The target was bacterial small ribosomal subunit protein bS16: MSVKIRLARRGKKNAPFYHIVVSDERQPRDSSFVELVGTYDVSSKEKRVVADKERIAYWLSKGAKPTETVSKLIKNI

The starting antibody Fv, with heavy (HC) and light (LC) chains each numbered sequentially, was: VH: QVQLQQSDAELVKPGASVKISCKASGYDFTIYLMHWVKQKPEQGLEWIGYIDPYNGEAKYNEKFKGKATLTADKSSSTAYMQLNSLTSEDSAVYFCKMQSREYWGQGTTLTVSS VL: DIVMTQSQKFMSTSLGNRVSVTCKASQNVNYALAWFQQKPGQSPKTLIYSADSRHSGVPDRFTGSGSGTDFTLTINNVQSEDLAEYFCQQERSAPFTFGGGTKLEIK

In silico complex, binder last:
Amino acid sequence: MSVKIRLARRGKKNAPFYHIVVSDERQPRDSSFVELVGTYDVSSKEKRVVADKERIAYWLSKGAKPTETVSKLIKNI
Amino acid sequence: QVQLQQSDAELVKPGASVKISCKASGYDFTIYLMHWVKQKPEQGLEWIGYIDPYNGEAKYNEKFKGKATLTADKSSSTAYMQLNSLTSEDSAVYFCKMQSREYWGQGTTLTVSS
Amino acid sequence: DIVMTQSQKFMSTSLGNRVSVTCKASQNVNYALAWFQQKPGQSPKTLIYSADSRHSGVPDRFTGSGSGTDFTLTINNVQSEDLAEYFCQQERSAPFTFGGGTKLEIK
């Protein structure tokens, strides 16, 4: 299975904002991600990491590989 | 509740341009890509492209480059598709579709009549 | 471009039966596959996303299966309201192409 759970940057240089996405391991460009499963807003105090735990568990059961950064983010929630 | 409300049907002459709107409500408009899809009678569905409402970037199916222009207005939560140099081949129903959550607009029928 | 093929354009069945609509991709699309239902004069409705995940409000008699290149939408206990056309779409690589559709008739 060649699917990852990774960050996709959407924010500006001084206001980083990321989508947490499930995507194809090869050439994941544009809207090639399979599913949006959360957000990571570096500057947010209250909603820094918002994650859909059920959908993340589903993709982990399908063999999706979170990046190191995503692994740390979903561990802390 | 997520809703994508498209503008009314259009009847236009060949060579004209039209701008179809898709107003989003019930979610943060800037989070998800907005796709546009063409459906001709008795034919399948064709992906036209998407607009990223967060940064204004668009990506197009090569077949529709020059034909379609995709834009978005954050302040009104509305995506737009302009179709140029219309011919009878552009007569179709056009849909907007929200990425990831897979909600569809109700469709806008365009009739190009000579 | 990734070609999506629905080899059966028409299917006919009776109420209560089980039917399977197939969709084949010309290239591996992993799980990036959605199924839509479209009734005459209406917009498509999403049934299945991510190959096998039911969209909100979709009855559990609709199931999606498959990955890679071969996908199936199964409708158990077919109801009269299932008279519709069914489309697949791959969402892995632009252009995000659709299958040609399968029209389901209910006798």

All structures were computed, and every effect on binding was inferred from those models rather than measured.

## Variant 1: HC Y54R

HC Tyr54, in CDR-H2, lay against the target's Arg10 and Gly11. Replacing it with arginine was predicted to diminish binding sharply, so the starting design remained the current lead. No reliable complex emerged, but a positive charge beside the target's Arg10 and Lys12 was plausibly unwelcome.

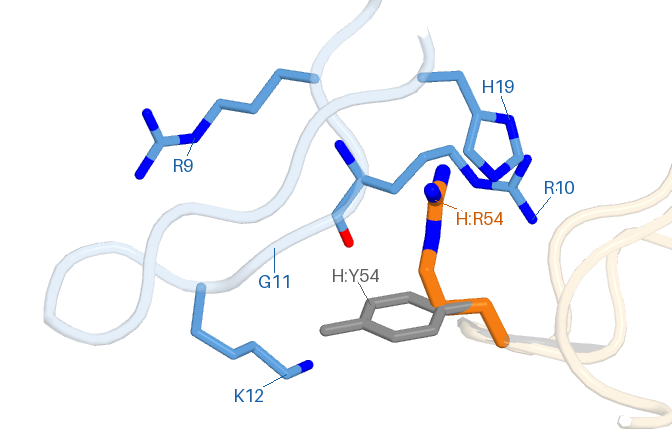
HC Y54R laid onto the starting pose near target Arg10, Gly11 and Lys12, with the old side chain gray, the new one orange and target residues blue. These views use one predicted model apiece and draw its polar contacts as dashes; some don't hold up in repeat predictions, and the text doesn't count them.

## Variant 2: HC H35W and LC Y49S

HC His35 had no consistent target contact, while framework residue LC Tyr49 rested on the target's Glu35 and Arg55. Predicted binding fell steeply with this pair, which was dropped. The model found no convincing placement; either the bulky tryptophan or the loss of the tyrosine's surface could have been responsible.

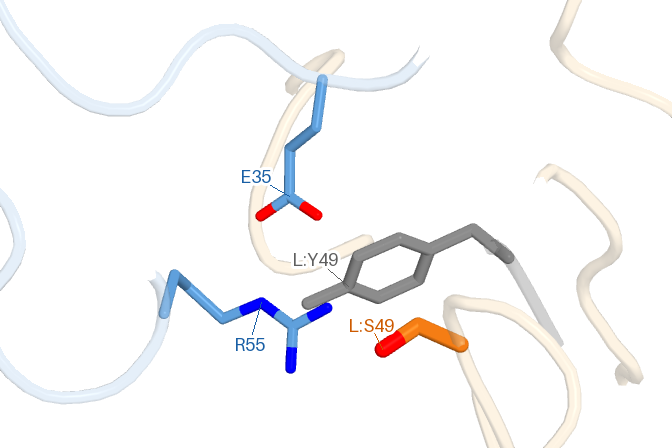
LC Y49S with target Glu35 and Arg55.

## Variant 3: HC Y32F and HC L33N

In CDR-H1, Tyr32 packed against target Leu36, and Leu33 grazed target Ser31. Together the mutations were predicted to diminish binding greatly, and neither was kept. With no dependable pose, the missing hydroxyl could not be separated from the exchange of a hydrophobic leucine for a polar amide.

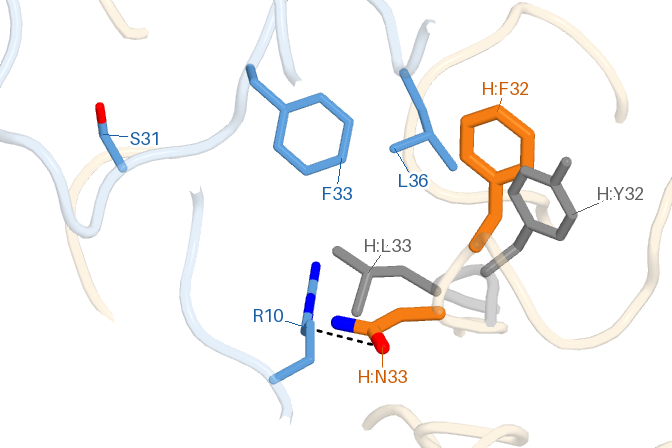
HC Y32F and L33N with target Ser31, Phe33 and Leu36.

## Variant 4: LC E91S

LC Glu91, in CDR-L3, only brushed the target's Phe33. Serine here was predicted to boost binding, and this variant became the current lead. Ser91 lightly touched target Ser32 and Phe33, while LC Tyr31 gained packing on target Val3. The benefit probably came from removing a carboxylate that had no charged target partner and sat beside a hydrophobic ring.

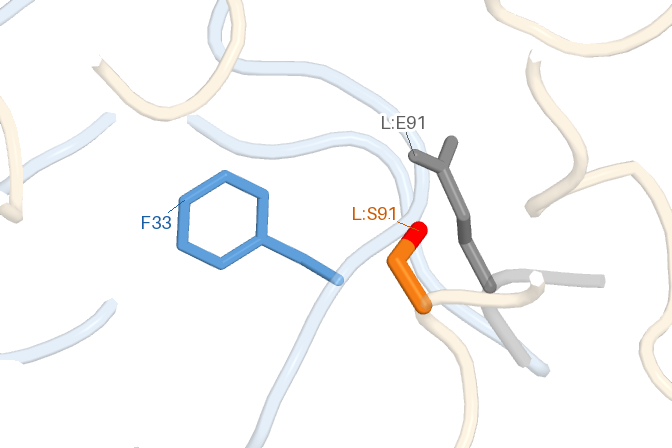
LC E91S beside target Phe33.

## Variant 5: LC Y31F and LC D52V

LC Tyr31, in CDR-L1, covered the target's Met1, Val3, Trp59 and Lys62. LC Asp52, in CDR-L2, hydrogen-bonded to target Tyr58 and formed a salt bridge with Lys62. The double mutation was predicted to diminish binding and was set aside. Phe31 retained only Trp59, and Val52 scarcely reached Tyr58. Valine could replace neither polar bond, a likely cost, though the reduced packing may also have mattered.

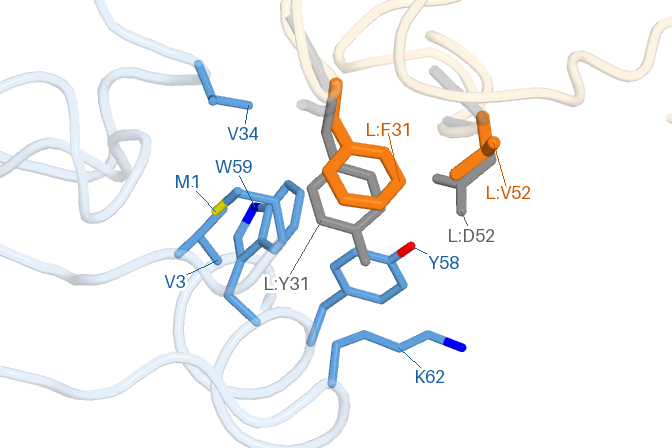
LC Y31F and D52V among target Met1, Val3, Tyr58, Trp59 and Lys62.

## Variant 6: LC Y31V

Here LC Tyr31, with the same four target contacts, was mutated alone. Predicted binding was essentially unchanged, and the current lead kept its tyrosine. Val31 packed on target Met1, Val34 and Trp59, although LC Asn28 and Asn30 lost their packing on Met1. A compact hydrophobic side chain apparently served this patch about as well as a ring.

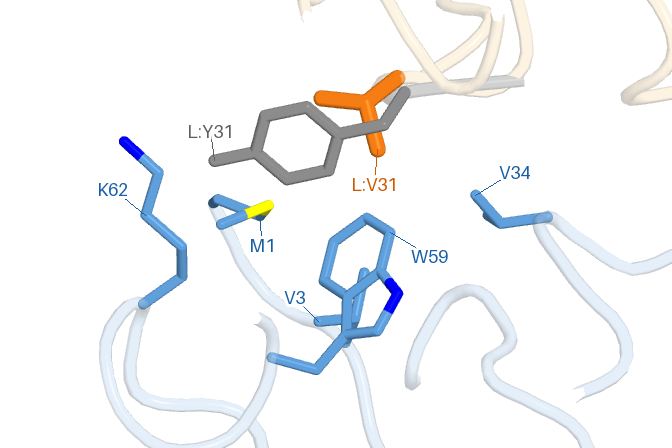
LC Y31V with target Met1, Val3, Val34 and Trp59.

## Variant 7: LC N30V and LC R92M

LC Asn30 packed on target Met1 and hydrogen-bonded to Asp24 and the Ser2 backbone; LC Arg92 formed a salt bridge with the same Asp24. The pair was predicted to boost binding, and both mutations entered the current lead. Val30 lay against target Met1 and Asp24, and Met92 against Ser32. Nonpolar packing seemingly outweighed polar bonds that water could compete for, although neither mutation could be credited alone.

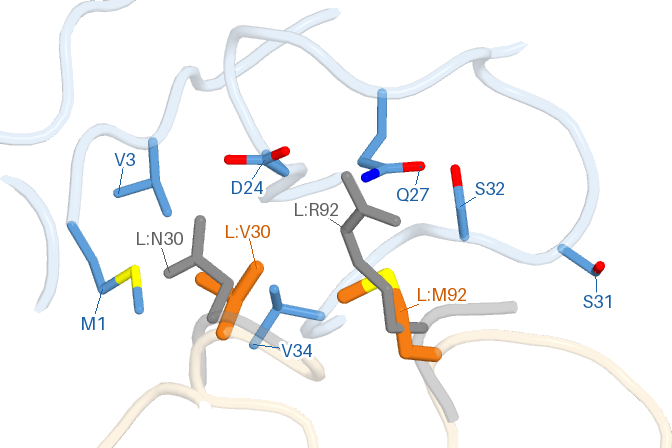
LC N30V and R92M near target Met1, Asp24 and Ser32.

## Variant 8: HC R101H and LC Y49E

HC Arg101, in CDR-H3, made a salt bridge with the target's Asp52, and LC Tyr49 leaned on target Arg55. A large drop in predicted binding ruled this combination out. No trustworthy pose was obtained. Histidine, shorter and mostly neutral, would be a poor substitute in the salt bridge, while glutamate would bring negative charge near target Glu35.

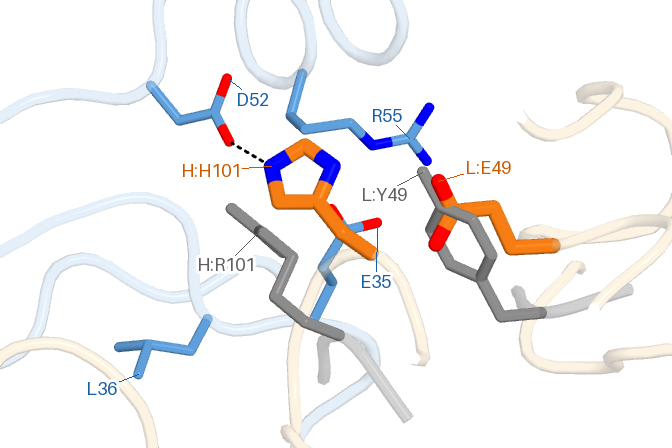
HC R101H and LC Y49E with target Glu35, Asp52 and Arg55.

## Variant 9: HC S100N and LC Y31T

HC Ser100 hydrogen-bonded to the backbone of target Leu36, while LC Tyr31 still spanned target Met1, Val3, Trp59 and Lys62. These mutations were predicted to diminish binding, leaving the current lead in place. Asn100 bonded to target Asp52 instead, Thr31 merely skimmed Val34 and Trp59, and LC Ser50 lost its packing on Trp59. Threonine resembles the tolerated valine in shape, so its polarity, the lost backbone bond, or both may explain the decline.

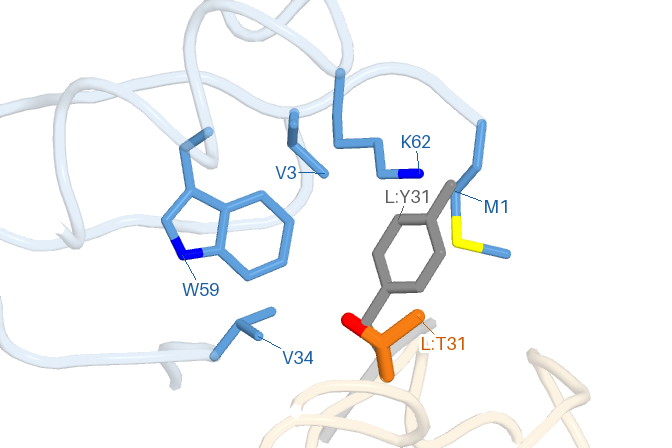
LC Y31T with target Met1, Val34 and Trp59.

## Variant 10: HC I31M and LC Y31D

HC Ile31 packed on target Thr39 and made a backbone hydrogen bond to His19; LC Tyr31 occupied its patch around target Trp59. The variant was predicted to diminish binding severely and was discarded. It could not be placed with confidence. A carboxylate on that largely hydrophobic patch was the likelier culprit, but the methionine was not tested separately.

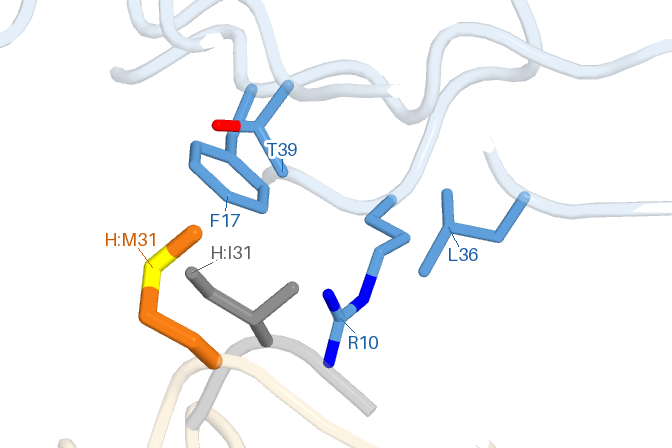
HC I31M laid onto the earlier design's pose near target Phe17, Leu36 and Thr39.

## Variant 11: HC N55V and LC F96Y

HC Asn55, in CDR-H2, hydrogen-bonded to the backbone of target Arg10, whereas LC Phe96, in CDR-L3, had no persistent target contact. Mutating both was predicted to boost binding, giving a new current lead. Val55 only grazed target Arg10, Gly11 and Lys12, Tyr96 just reached Ser31, and LC Tyr31 gained a hydrogen bond to the target's Met1 backbone. These modest contacts did not readily explain the gain.

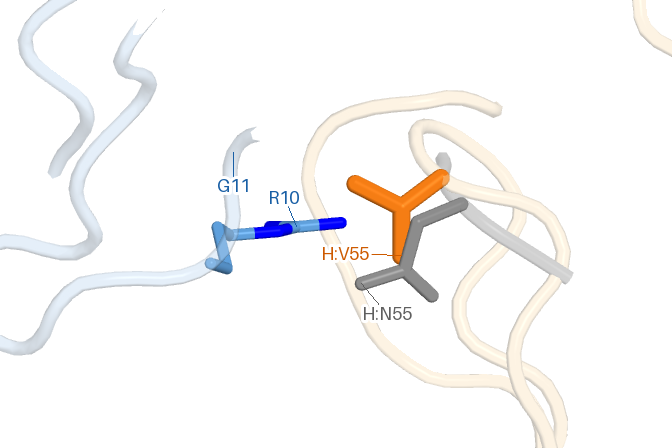
HC N55V beside target Arg10 and Gly11.

## Variant 12: LC V30L and LC Y31M

LC Val30 now packed on target Met1, Asp24 and Val34, and LC Tyr31 on Met1, Val3 and Trp59, alongside its backbone bond. The model predicted diminished binding, so both original residues stayed. Leu30 lost Met1, and Met31 lost Val3 and the hydrogen bond. Farther off, LC Ser50 stopped packing on target Trp59, and HC Arg101 released Glu35 and Leu36. The altered shapes may have shifted how the whole Fv sat.

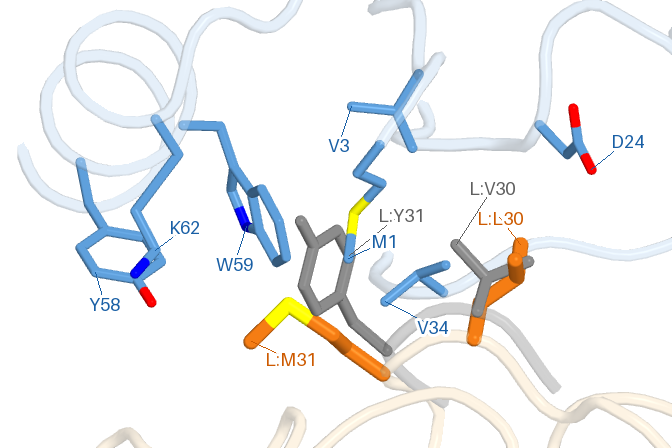
LC V30L and Y31M with target Met1, Val3, Asp24, Val34 and Trp59.

## Variant 13: HC I31R and HC D52Y

HC Ile31 sat against target Thr39 and Val50, and HC Asp52 formed a salt bridge with target Arg10. Together the mutations were predicted to diminish binding drastically, and they were rejected. Yet Arg31 packed on target Phe17, Thr39 and Val50 and hydrogen-bonded to His19, Thr39 and Lys47, while Tyr52 packed on Arg10, Phe17 and His19. These additions apparently could not repay the losses: the Arg10 salt bridge, another between HC Asp28 and target Lys47, and HC Ser100's hold on target Leu36.

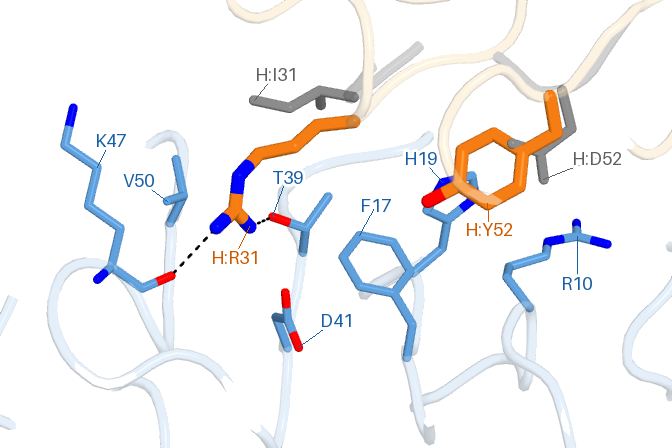
HC I31R and D52Y among target Arg10, Phe17, His19, Thr39, Lys47 and Val50.

## Variant 14: HC R101S

HC Arg101 bridged the target's Glu35 and Asp52 and hydrogen-bonded to its Leu36 backbone. Shortening it to serine was predicted to diminish binding, so the arginine stayed. Ser101 made no lasting target contact, and neighbouring HC Ser100 also lost its bond to Leu36. The long, charged side chain probably both satisfied the acidic pair and steadied CDR-H3 against the strand.

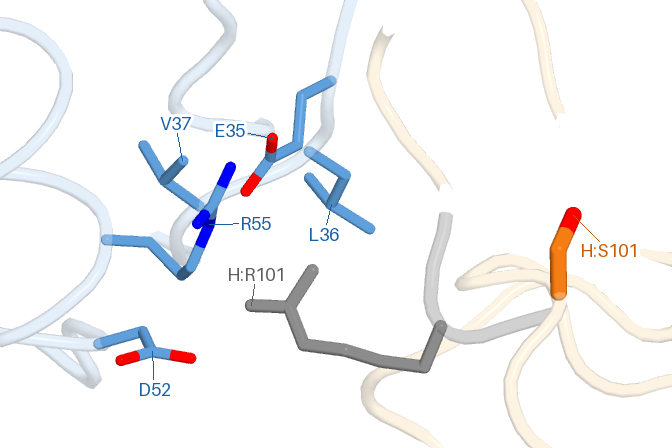
HC R101S with target Glu35, Leu36 and Asp52.

## Variant 15: LC A32L

LC Ala32, in CDR-L1, lightly touched target Phe33 and Val34. With leucine there, predicted binding plunged, and the alanine was retained. No credible pose remained to inspect. Although the neighbours were hydrophobic, there was probably too little room for a larger side chain.

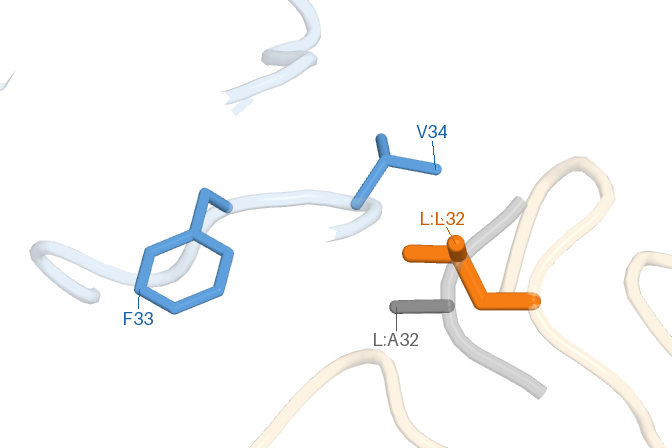
LC A32L beside target Phe33 and Val34.

## Variant 16: HC D52Y and HC Y54R

HC Asp52 paired with target Arg10, and HC Tyr54 by now packed on target Phe17 and hydrogen-bonded to Asp41. This combination was predicted to diminish binding and was not adopted. Tyr52 packed on Arg10 and bonded to its backbone, while Arg54 kept only Phe17. HC Ile31 gained Phe17, but HC Asp28, Leu33 and Ser100 lost interactions with target Lys47, His19 and Leu36, respectively. As in variant 13, new packing seemed a poor trade for salt bridges.

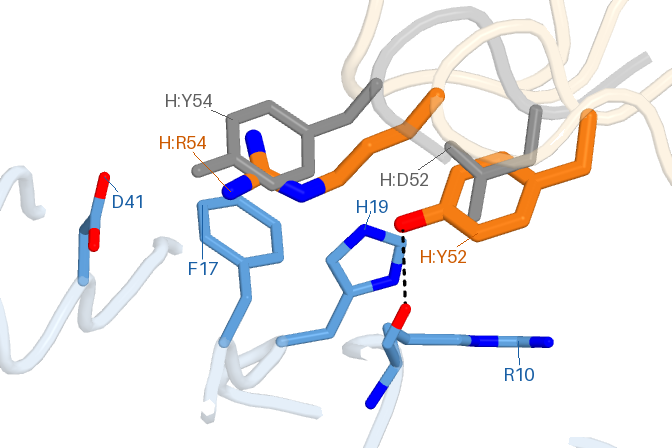
HC D52Y and Y54R with target Arg10, Phe17, His19 and Asp41.

## Variant 17: HC I31W and LC D52F

HC Ile31 contacted target Thr39 and Val50, while LC Asp52 held target Tyr58 and Lys62. The two aromatic replacements were predicted to diminish binding markedly and were left behind. Trp31 kept the packing and added a backbone bond to target His19, but Phe52 hardly reached either partner, and HC Ser100 lost its packing on target Leu36. Losing LC Asp52's polar bonds was a likely cause, as in variant 5, though tryptophan's bulk may have contributed.

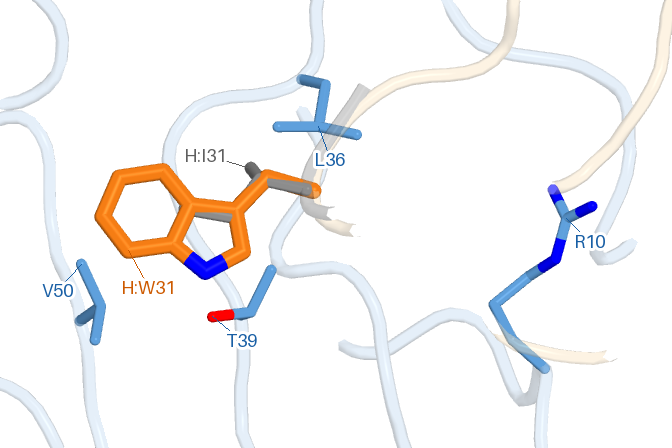
HC I31W near target Leu36, Thr39 and Val50.

## The final design

Variant 11 was the best overall, carrying HC N55V and LC N30V, E91S, R92M and F96Y. It was predicted to bind far better than the starting design, with moderate confidence in the modelled interface.

Its sequence was: VH: QVQLQQSDAELVKPGASVKISCKASGYDFTIYLMHWVKQKPEQGLEWIGYIDPYVGEAKYNEKFKGKATLTADKSSSTAYMQLNSLTSEDSAVYFCKMQSREYWGQGTTLTVSS VL: DIVMTQSQKFMSTSLGNRVSVTCKASQNVVYALAWFQQKPGQSPKTLIYSADSRHSGVPDRFTGSGSGTDFTLTINNVQSEDLAEYFCQQSMSAPYTFGGGTKLEIK

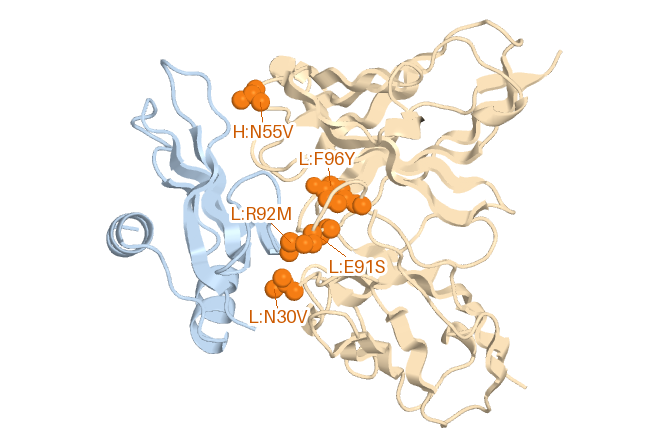
The final complex, with the target pale blue, the binder pale orange and side chains differing from the start as orange spheres.

## What the target wants

The predictions favored complementary charges at four places: HC Arg101 for target Glu35 and Asp52, HC Asp52 for Arg10, HC Asp28 for Lys47, and LC Asp52 for Lys62 and neighbouring Tyr58. Small hydroxyl side chains supplied further hydrogen bonds, from HC Ser100 to the target's Leu36 backbone and from LC Ser50 and Ser53 to its Glu35 and Arg55.

Around target Met1, Val3, Ser32 to Val34 and Trp59, the models preferred uncharged, well-fitting LC residues: valine at 30, tyrosine or valine at 31, alanine at 32, serine at 91 and methionine at 92. Elsewhere they favored keeping HC Ile31 against target Thr39 and Val50, and the tyrosines at HC 32, HC 54 and LC 49 against Leu36, Phe17 and Arg55, although much of that evidence came from paired mutations.

The predictions argued against bulk at LC 32, arginine at HC 54, shortening HC Arg101 and, less certainly, polar or charged replacements at LC 31 or loss of either chain's Asp52. Extra contacts alone did not boost predicted binding when the anchoring interactions were lost.